Designing a nanobody against a Bacteroidales C-terminal sorting domain

The chemical problem here is how to grip a surface built largely from beta strands, where greasy side chains alternate with polar ones and loops present both backbone groups and charges. A binder has to cover the nonpolar parts without crowding them or leaving polar groups unpaired. The target is a secretion system C-terminal sorting domain-containing protein from a Bacteroidales bacterium. All structures and binding outcomes below come from a prediction model, and none is an experimental measurement.

Target sequence: MAKLYQNSPNPFKTETKIRFEIPQLVNSARLYICNMTGTLLKSIAINQRGPGNVIINANEFNSGMYLYSLVNDGKIIDTKQMLLTE

Starting nanobody: QVKLQESGGGLVQPGGSLRLSCASSVPLSRLLRMGWYRQAPGKQRELVAGITTVGITNYADSVKGRFTISRDDAKNTVFLQMNSLTTEDTAVYYCNAAQLGASGLSHYWGQGTQVTVSS

Predicted starting complex, target first:
């Protein structure tokens, strides 16, 4: 069963880890990072199946709140929020 | 395909209220964000209010404190409560949905509903 976990640490200052679980039969998996107005900021292809994670560095974004969504085979699995502090 | 149907527009006097509805053909949980935009004659379409799938809202400065966006996931519907209306609020109001898919972000628009604030 696909799962998206809350990032840790949250809030974060330097980096944060986003963990997920992606079933073996999923053909396409992506993690998207968007701002609060729904603008797409980053798209990350996920080639790993089963448990996995990505690391997000604070230097890629300004301080603020962001959404991240796991999308498997074109469908949103879950969306969570994360807070980047200075 | 996401289909959006607006309703609730009409003619209202200054100081009055209206509630707009936007019904989605898909569950709101499959959409990253829904929002209301408006376009007055001769002007560009502008954001009025938005709500994300996690419940976070944002508003244009011109409507803060007067308009409230909300969602009802069981009815696949997003609402815009508009209070203390003025003639400056006269416009066609459009519902928008942002959907994340395999190819990134796609936007879908309703046909619009006319709001006219006039004495």
């Amino acid at each position: 069963m696909a799962k998206l976990y809350q990032n840790s640490p949250n809030p974060f200052k330097t980096e944060t880890k986003i963990r997920f679980e992606i079933p073996q039969l999923v053909n396409s998996a992506r993690l998207y990072i968007c701002n609060m107005t729904g603008t797409l900021l980053k798209s990350i292809a996920i080639n790993q199946r089963g448990p996995g994670n990505v690391i997000i560095n604070a230097n890629e974004f300004n301080s603020g709140m962001y959404l991240y969504s796991l999308v498997n085979d074109g469908k949103i699995i879950d969306t969570k929020q994360m807070l980047l502090t200075e | 395909q996401v289909k959006l149907q607006e309703s609730g527009g009409g003619l209202v006097q200054p100081g009055g209220s209206l509630r707009l509805s936007c019904a989605s053909s898909v569950p709101l949980s499959r959409l990253l964000r829904m929002g209301w935009y408006r376009q007055a004659p001769g002007k560009q379409r502008e954001l009025v209010a938005g709500i994300t799938t996690v419940g976070i809202t944002n508003y244009a400065d011109s409507v803060k404190g007067r308009f409230t966006i909300s969602r009802d996931d069981a009815k696949n519907t997003v609402f815009l409560q508009m209070n203390s209306l003025t003639t400056e609020d006269t416009a066609v109001y459009y519902c928008n949905a942002a959907q994340l898919g395999a190819s990134g972000l796609s936007h879908y628009w309703g046909q619009g509903t006319q709001v006219t604030v006039s004495s």

Numbering runs sequentially along each chain and follows no antibody scheme. At the start, the binder's CDR1 rests Leu32 on target Cys34 and Leu67, and Arg33 on target Thr37. CDR2 covers target Met36, Leu67, Thr79 and Gln81. In CDR3, Leu100 meets target Tyr32, Cys34 and Ile76, while the backbones of Gly101, Ala102 and Gly104 hydrogen bond to that tyrosine. Every edit is in the binder, and each variant is built on and compared with the reference, meaning the best design so far.

1. The CDR1 edit p.Arg30Leu is inferior by the score. Binder Arg30 only grazes target Ile76, yet with leucine there the complex has no reliable pose. So light a contact does not explain the result; the arginine may matter for the loop's own shape. The starting design stays the reference.

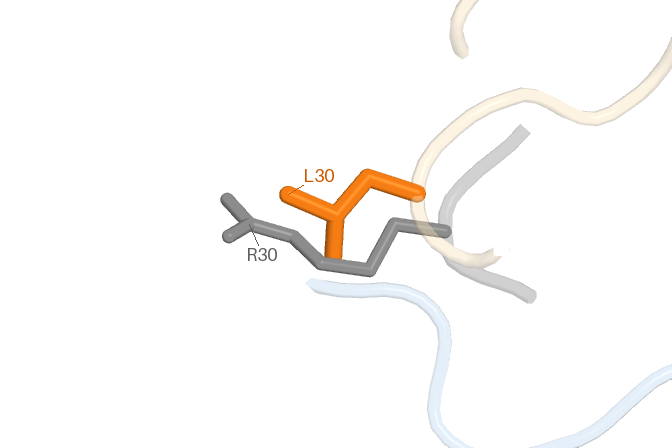
Close-up of p.Arg30Leu, with the old side chain gray and the new one orange; target residues, blue in these close-ups, are too distant to be drawn here. Throughout, dashed lines are the polar contacts of just the one model drawn; some don't hold up in repeat predictions, and the text doesn't count them.

2. With p.Leu100Phe/p.Ala102Tyr in CDR3, the variant scores as inferior and is dropped. Phe100 keeps the leucine's partners and adds target Leu40, Ser69 and Val71, while Tyr102 lies against target Asp73 and Gly74. However, binder positions 102 and 104 lose their backbone hydrogen bonds to target Tyr32. The two rings may buy extra packing by displacing the loop, though neither can be blamed alone.

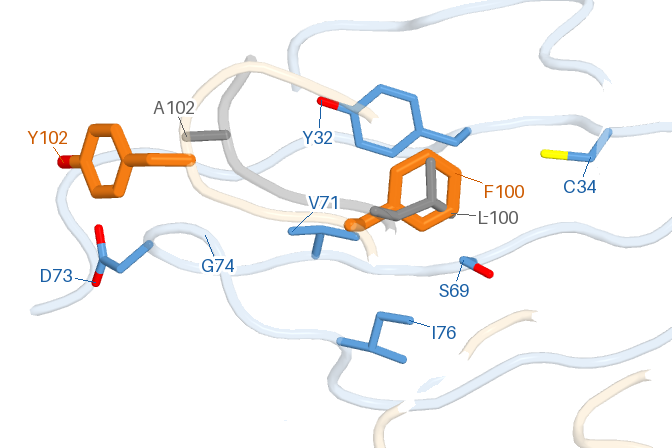
Close-up of p.Leu100Phe/p.Ala102Tyr with target Tyr32, Cys34, Ser69, Val71, Asp73, Gly74 and Ile76.

3. Next is p.Gly101Asp, which proves inferior to the reference. The CDR3 backbone still bonds to target Tyr32 at this position, and binder Leu100 even gains target Val71, so the contacts do not account for the decline. Possibly the loop needs glycine's flexibility, or the carboxylate is poorly accommodated. Gly101 stays.

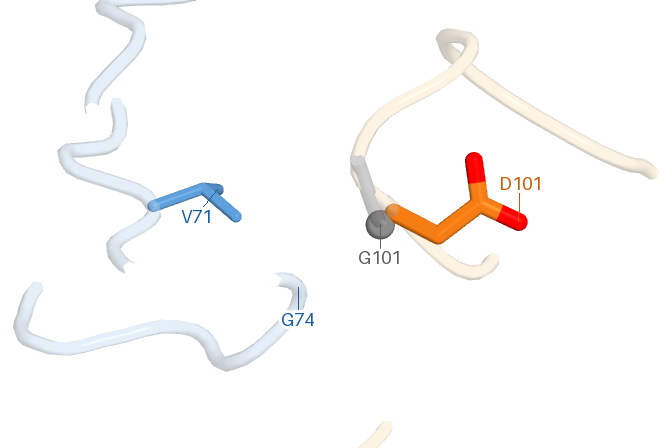
Close-up of p.Gly101Asp with target Val71 and Gly74.

4. The pair p.Ser29Gln/p.Ile56Ala comes out about level with the reference and is not adopted. In CDR1, Ser29 brushes target Ile76, and glutamine finds no lasting partner. In CDR2, Ile56 packs against target Met36 and Gln81, which alanine hardly reaches. Losing that packing at no evident cost suggests that position 56 does not need a large hydrophobic group.

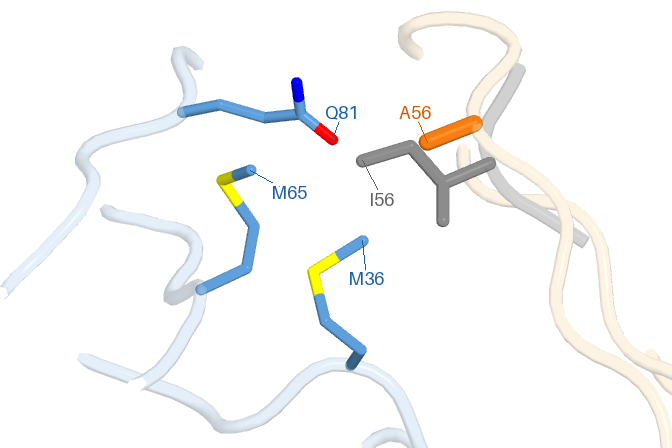
Close-up of p.Ile56Ala with target Met36, Met65 and Gln81.

5. By the score, p.Ile56Ser is superior, and it becomes the reference. Serine trades the isoleucine's packing on target Met36 and Gln81 for a hydrogen bond to Gln81, and binder Val54 now also rests against that glutamine. A small hydroxyl plausibly suits the polar amide better than a branched hydrocarbon does, while leaving room for its neighbour to settle.

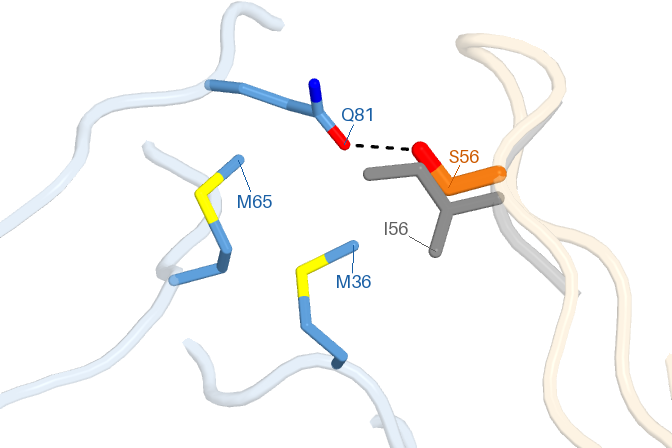
Close-up of p.Ile56Ser with target Met36, Met65 and Gln81.

6. Combining p.Ser56Phe/p.Leu105Val gives a greatly inferior variant, which is discarded. In the reference, Ser56 bonds to target Gln81 and CDR3 Leu105 packs against target Leu40; the variant has no dependable pose. Phenylalanine removes the hydroxyl and adds bulk, and valine shortens a hydrophobic contact, so either or both could be responsible.

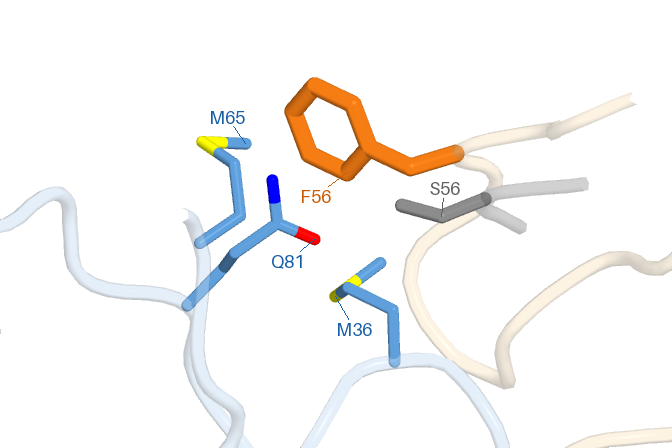
Close-up of p.Ser56Phe with target Met36, Met65 and Gln81.

7. For p.Ala102Val the score is essentially unchanged, and the reference stands. Valine preserves the backbone hydrogen bond to target Tyr32 and adds a contact with target Gly74. This CDR3 position apparently has room for a somewhat larger side chain, but a little nonpolar contact earns nothing noticeable.

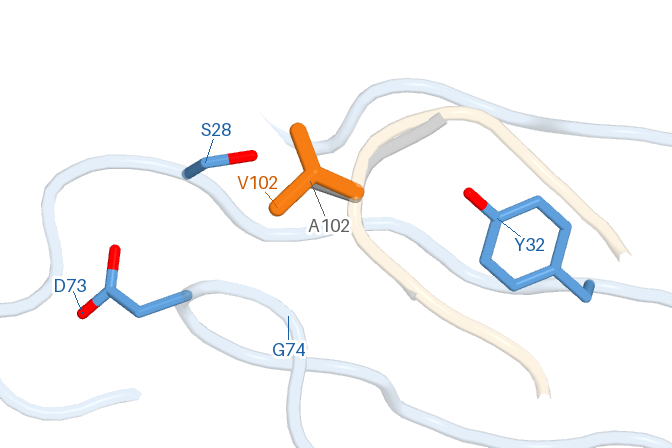
Close-up of p.Ala102Val with target Ser28, Tyr32, Asp73 and Gly74.

8. The variant p.Arg33Leu/p.His107Asp is far inferior and is set aside. Leu33 packs on target Gly38 in place of the arginine's partner, Thr37. In CDR3, His107 lightly touches Gly38, whereas aspartate makes no steady contact, and binder Leu105 loses target Leu40. A carboxylate may be a poor neighbour for the target loop's backbone carbonyls, but its effect cannot be separated from the leucine's.

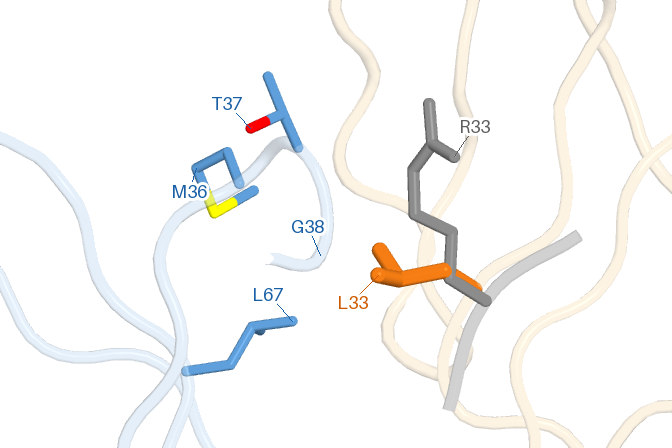
Close-up of p.Arg33Leu with target Met36, Thr37, Gly38 and Leu67.

9. On its own, p.Leu105Tyr is inferior by a wide margin. The tyrosine keeps target Leu40, spreads over Gly38 and Thr39, and hydrogen bonds to the Gly38 backbone. Elsewhere, binder Leu32 loses target Leu67 and binder Ser56 loses its bond to target Gln81. The larger ring seems to shift the whole nanobody, gaining locally at the expense of the other loops. Leu105 is retained.

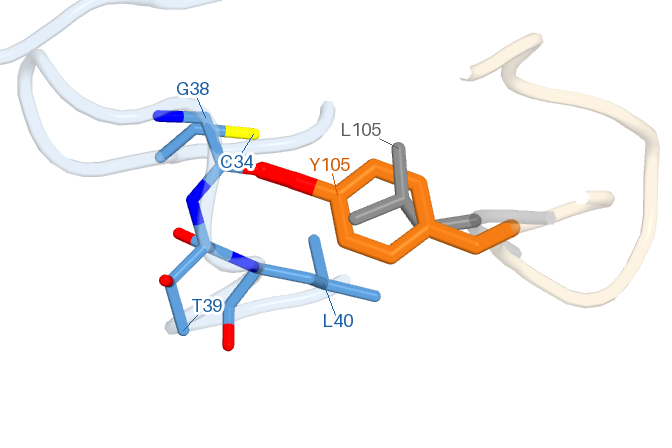
Close-up of p.Leu105Tyr with target Cys34, Gly38, Thr39 and Leu40.

10. The score places p.Leu32Asp/p.Thr52Ile far below the reference, which is kept. Binder Leu32 normally covers target Cys34 and Leu67, and CDR2 Thr52 also touches Leu67; after the edits no convincing pose emerges. Putting a charge on that nonpolar patch is a likely cost, although the bulkier Ile52 may contribute.

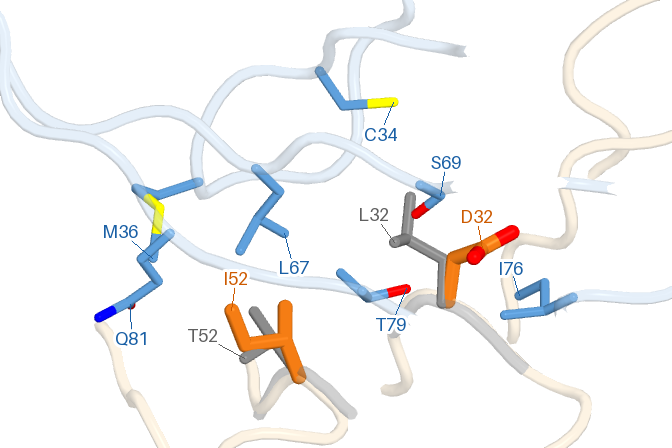
Close-up of p.Leu32Asp/p.Thr52Ile, laid onto the earlier design's pose, with target Cys34, Met36, Leu67, Ser69, Ile76, Thr79 and Gln81.

11. Two CDR1 edits, p.Ser29Phe/p.Leu32Trp, yield a much inferior variant that is not kept. Ser29 has no stable target contact in the reference, while Leu32 sits on target Cys34 and Leu67. The model cannot place the variant with confidence. Tryptophan may be too large for the leucine's space, which would make fit as important as hydrophobicity, but Phe29 is not ruled out.

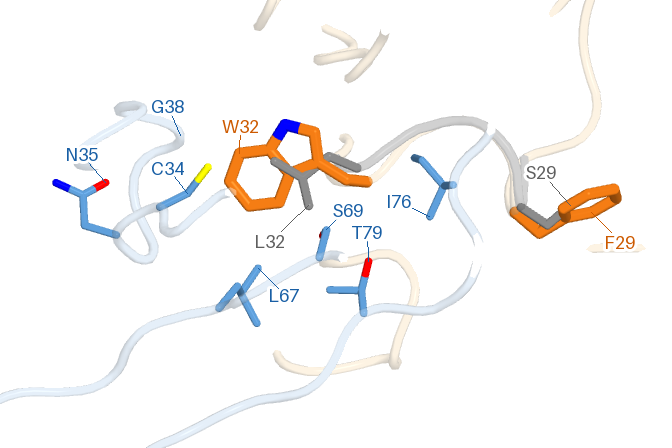
Close-up of p.Ser29Phe/p.Leu32Trp with target Cys34, Asn35, Gly38, Leu67, Ser69, Ile76 and Thr79.

12. With p.Arg33Met/p.Val54Ile, the variant is superior and takes over as the reference. Met33 lies along target Met36, Thr37 and Gly38, where arginine packs only on Thr37. Ile54 keeps the valine's partners, target Leu67, Thr79 and Gln81. Binder Asn58 gains a hydrogen bond to the target Met36 backbone, and binder Leu105 and His107 pack on target Gly38. Flexible, uncharged methionine may let this target loop sit closer, and isoleucine may fill its site more fully; the credit is shared.

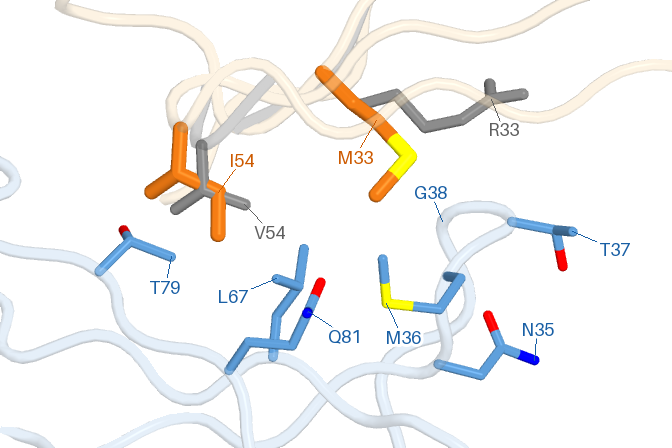
Close-up of p.Arg33Met/p.Val54Ile with target Asn35, Met36, Thr37, Gly38, Leu67, Thr79 and Gln81.

13. In CDR3, p.Leu100Thr/p.Gly101Val is heavily inferior by the score and is rejected. Leu100 by now packs on target Tyr32, Val71 and Ile76, and the shorter threonine misses Ile76. Val101 keeps its backbone bond to Tyr32, but binder Ala102 and Gly104 lose theirs, and Leu105 leaves target Thr39. Two adjacent beta-branched residues probably distort the loop that holds the tyrosine.

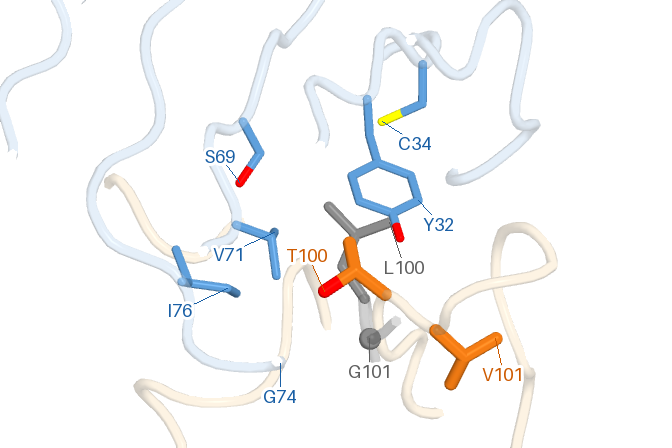
Close-up of p.Leu100Thr/p.Gly101Val with target Tyr32, Cys34, Ser69, Val71, Gly74 and Ile76.

14. The variant p.Ala102Arg/p.His107Arg scores as superior and is the new reference. Arg102 retains the backbone bond to target Tyr32, packs on Asp73 and Gly74, and forms a salt bridge with Asp73. Arg107 hydrogen bonds to the backbone of both target Thr37 and Gly38, where histidine bonds to and packs on Gly38 alone. Binder Met33 loses target Met36, and Leu105 loses target Gly38 and Thr39. The new polar contacts appear to outweigh that packing, though neither arginine is tested alone.

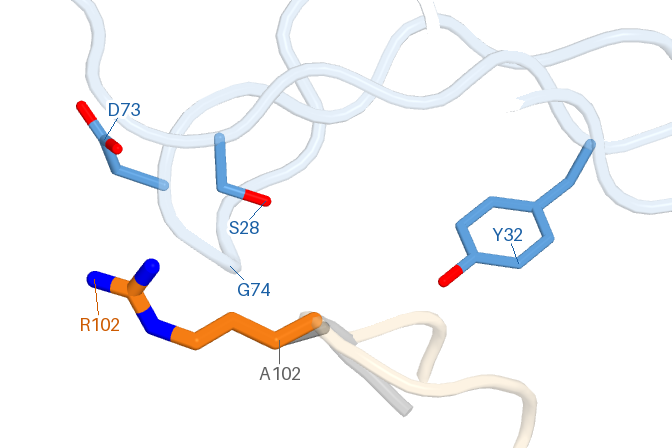
Close-up of p.Ala102Arg with target Ser28, Tyr32, Asp73 and Gly74.

15. The single CDR2 edit p.Ile54Tyr is far inferior, so isoleucine stays. Of target Leu67, Thr79 and Gln81, the tyrosine keeps only Gln81, and binder Leu100 also loses target Val71. This site accepts valine and isoleucine, which suggests that it wants a compact aliphatic group and cannot seat a long, flat ring.

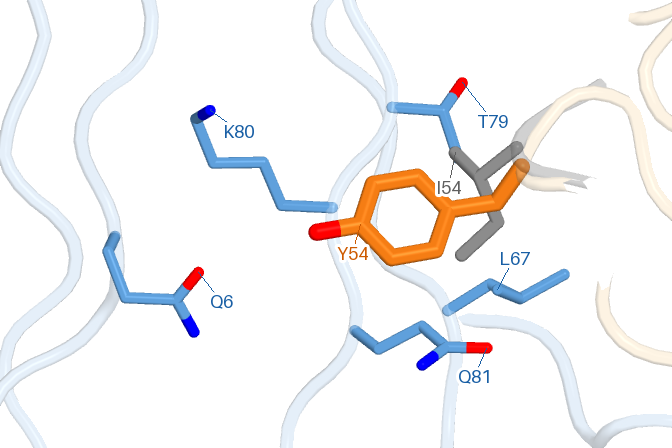
Close-up of p.Ile54Tyr with target Gln6, Leu67, Thr79, Lys80 and Gln81.

16. Scoring finds little difference between p.Ser56Ala/p.Arg102Val and the reference, which remains in place. Ala56 gives up the hydrogen bond to target Gln81 and just skims it and Met36. Val102 keeps the backbone bond to target Tyr32 but loses Asp73 and Gly74, salt bridge included. Binder framework residue Leu47 gains target Thr37. Neither lost polar contact seems essential, which hints that Arg107 matters in variant 14 without proving it.

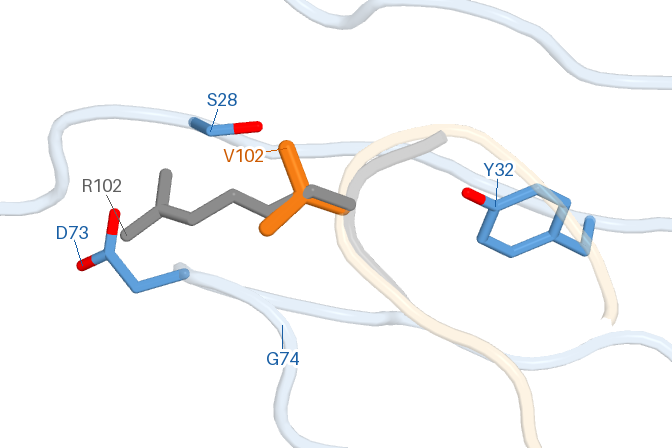
Close-up of p.Arg102Val with target Ser28, Tyr32, Asp73 and Gly74.

17. With p.Leu100Ile, the result is greatly inferior by the score, and leucine is kept. Isoleucine still touches target Tyr32 and Ile76 but misses Val71, while binder Met33 regains target Met36. Since the two side chains are isomers, shape is the likely cause: branching nearer the backbone may spoil the fit or strain CDR3.

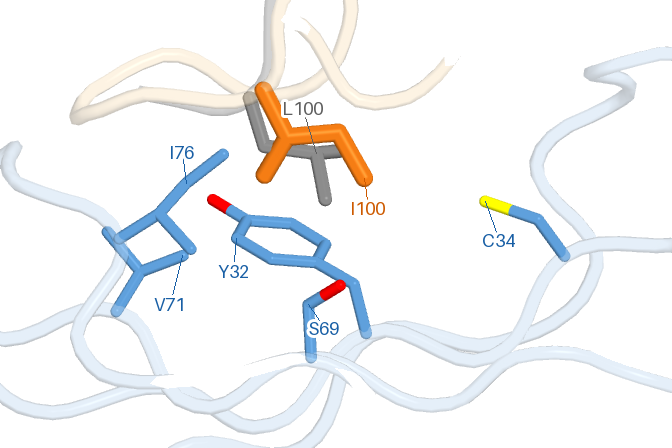
Close-up of p.Leu100Ile with target Tyr32, Cys34, Ser69, Val71 and Ile76.

18. The pair p.Leu31Phe/p.Ser56Gly is inferior to the reference and is not carried forward. In CDR1, Phe31 grazes target Ile76 just as leucine does, while Gly56 loses the bond to target Gln81 and has no steady contact. Binder Leu47 gains target Thr37, and binder Arg30 no longer sits near the like-charged target Lys75, but these changes do not compensate. Because alanine is tolerated at 56, glycine's flexibility or the bulk of Phe31 may matter more than the missing bond.

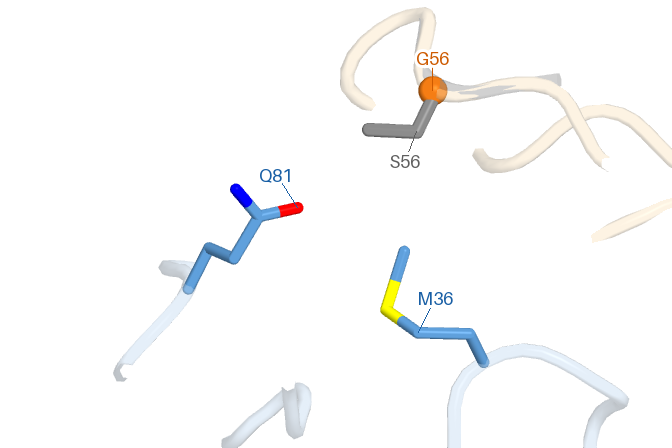
Close-up of p.Ser56Gly with target Met36 and Gln81.

The best design overall is variant 14, carrying p.Arg33Met/p.Val54Ile/p.Ile56Ser/p.Ala102Arg/p.His107Arg. It is far superior to the start by the score, and its interface is predicted with confidence.

Final nanobody: QVKLQESGGGLVQPGGSLRLSCASSVPLSRLLMMGWYRQAPGKQRELVAGITTIGSTNYADSVKGRFTISRDDAKNTVFLQMNSLTTEDTAVYYCNAAQLGRSGLSRYWGQGTQVTVSS

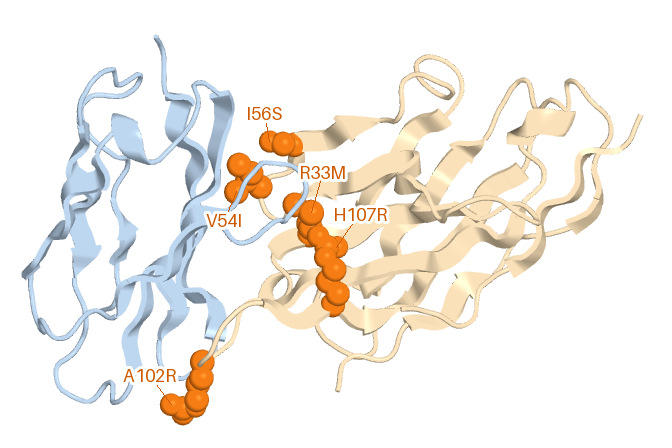
The whole final complex, with the target pale blue, the binder pale orange and the side chains that differ from the start as orange spheres.

Against this target, the predictions favor closely fitting aliphatic side chains on the strands. Binder Leu100 sits on target Tyr32, Val71 and Ile76, Leu32 on target Cys34 and Leu67, Ile54 on target Leu67, Thr79 and Gln81, and Leu105 on target Leu40. Binder Thr52 and Thr53 complete the cover over target Leu67 and Thr79. The predictions also favor keeping Gly101 and a CDR3 shape that lets the backbone at 101, 102 and 104 bond to target Tyr32.

Around that core, they favor a small residue at binder position 56, preferably serine, facing target Gln81. Met33 and Arg107 suit the target's Thr37 and Gly38, although each enters with a second edit. Position 102 is more forgiving, taking arginine beside target Asp73 or a small nonpolar residue. Binder Arg30 is worth keeping despite its closeness to target Lys75. The modelled results argue against aromatic rings at 54 and 105, isoleucine at 100 and aspartate at 101, and, less directly, against charge or bulk at 32. Above all, avoid gaining local contacts at the cost of the backbone bonds to target Tyr32 or the packing on target Leu67.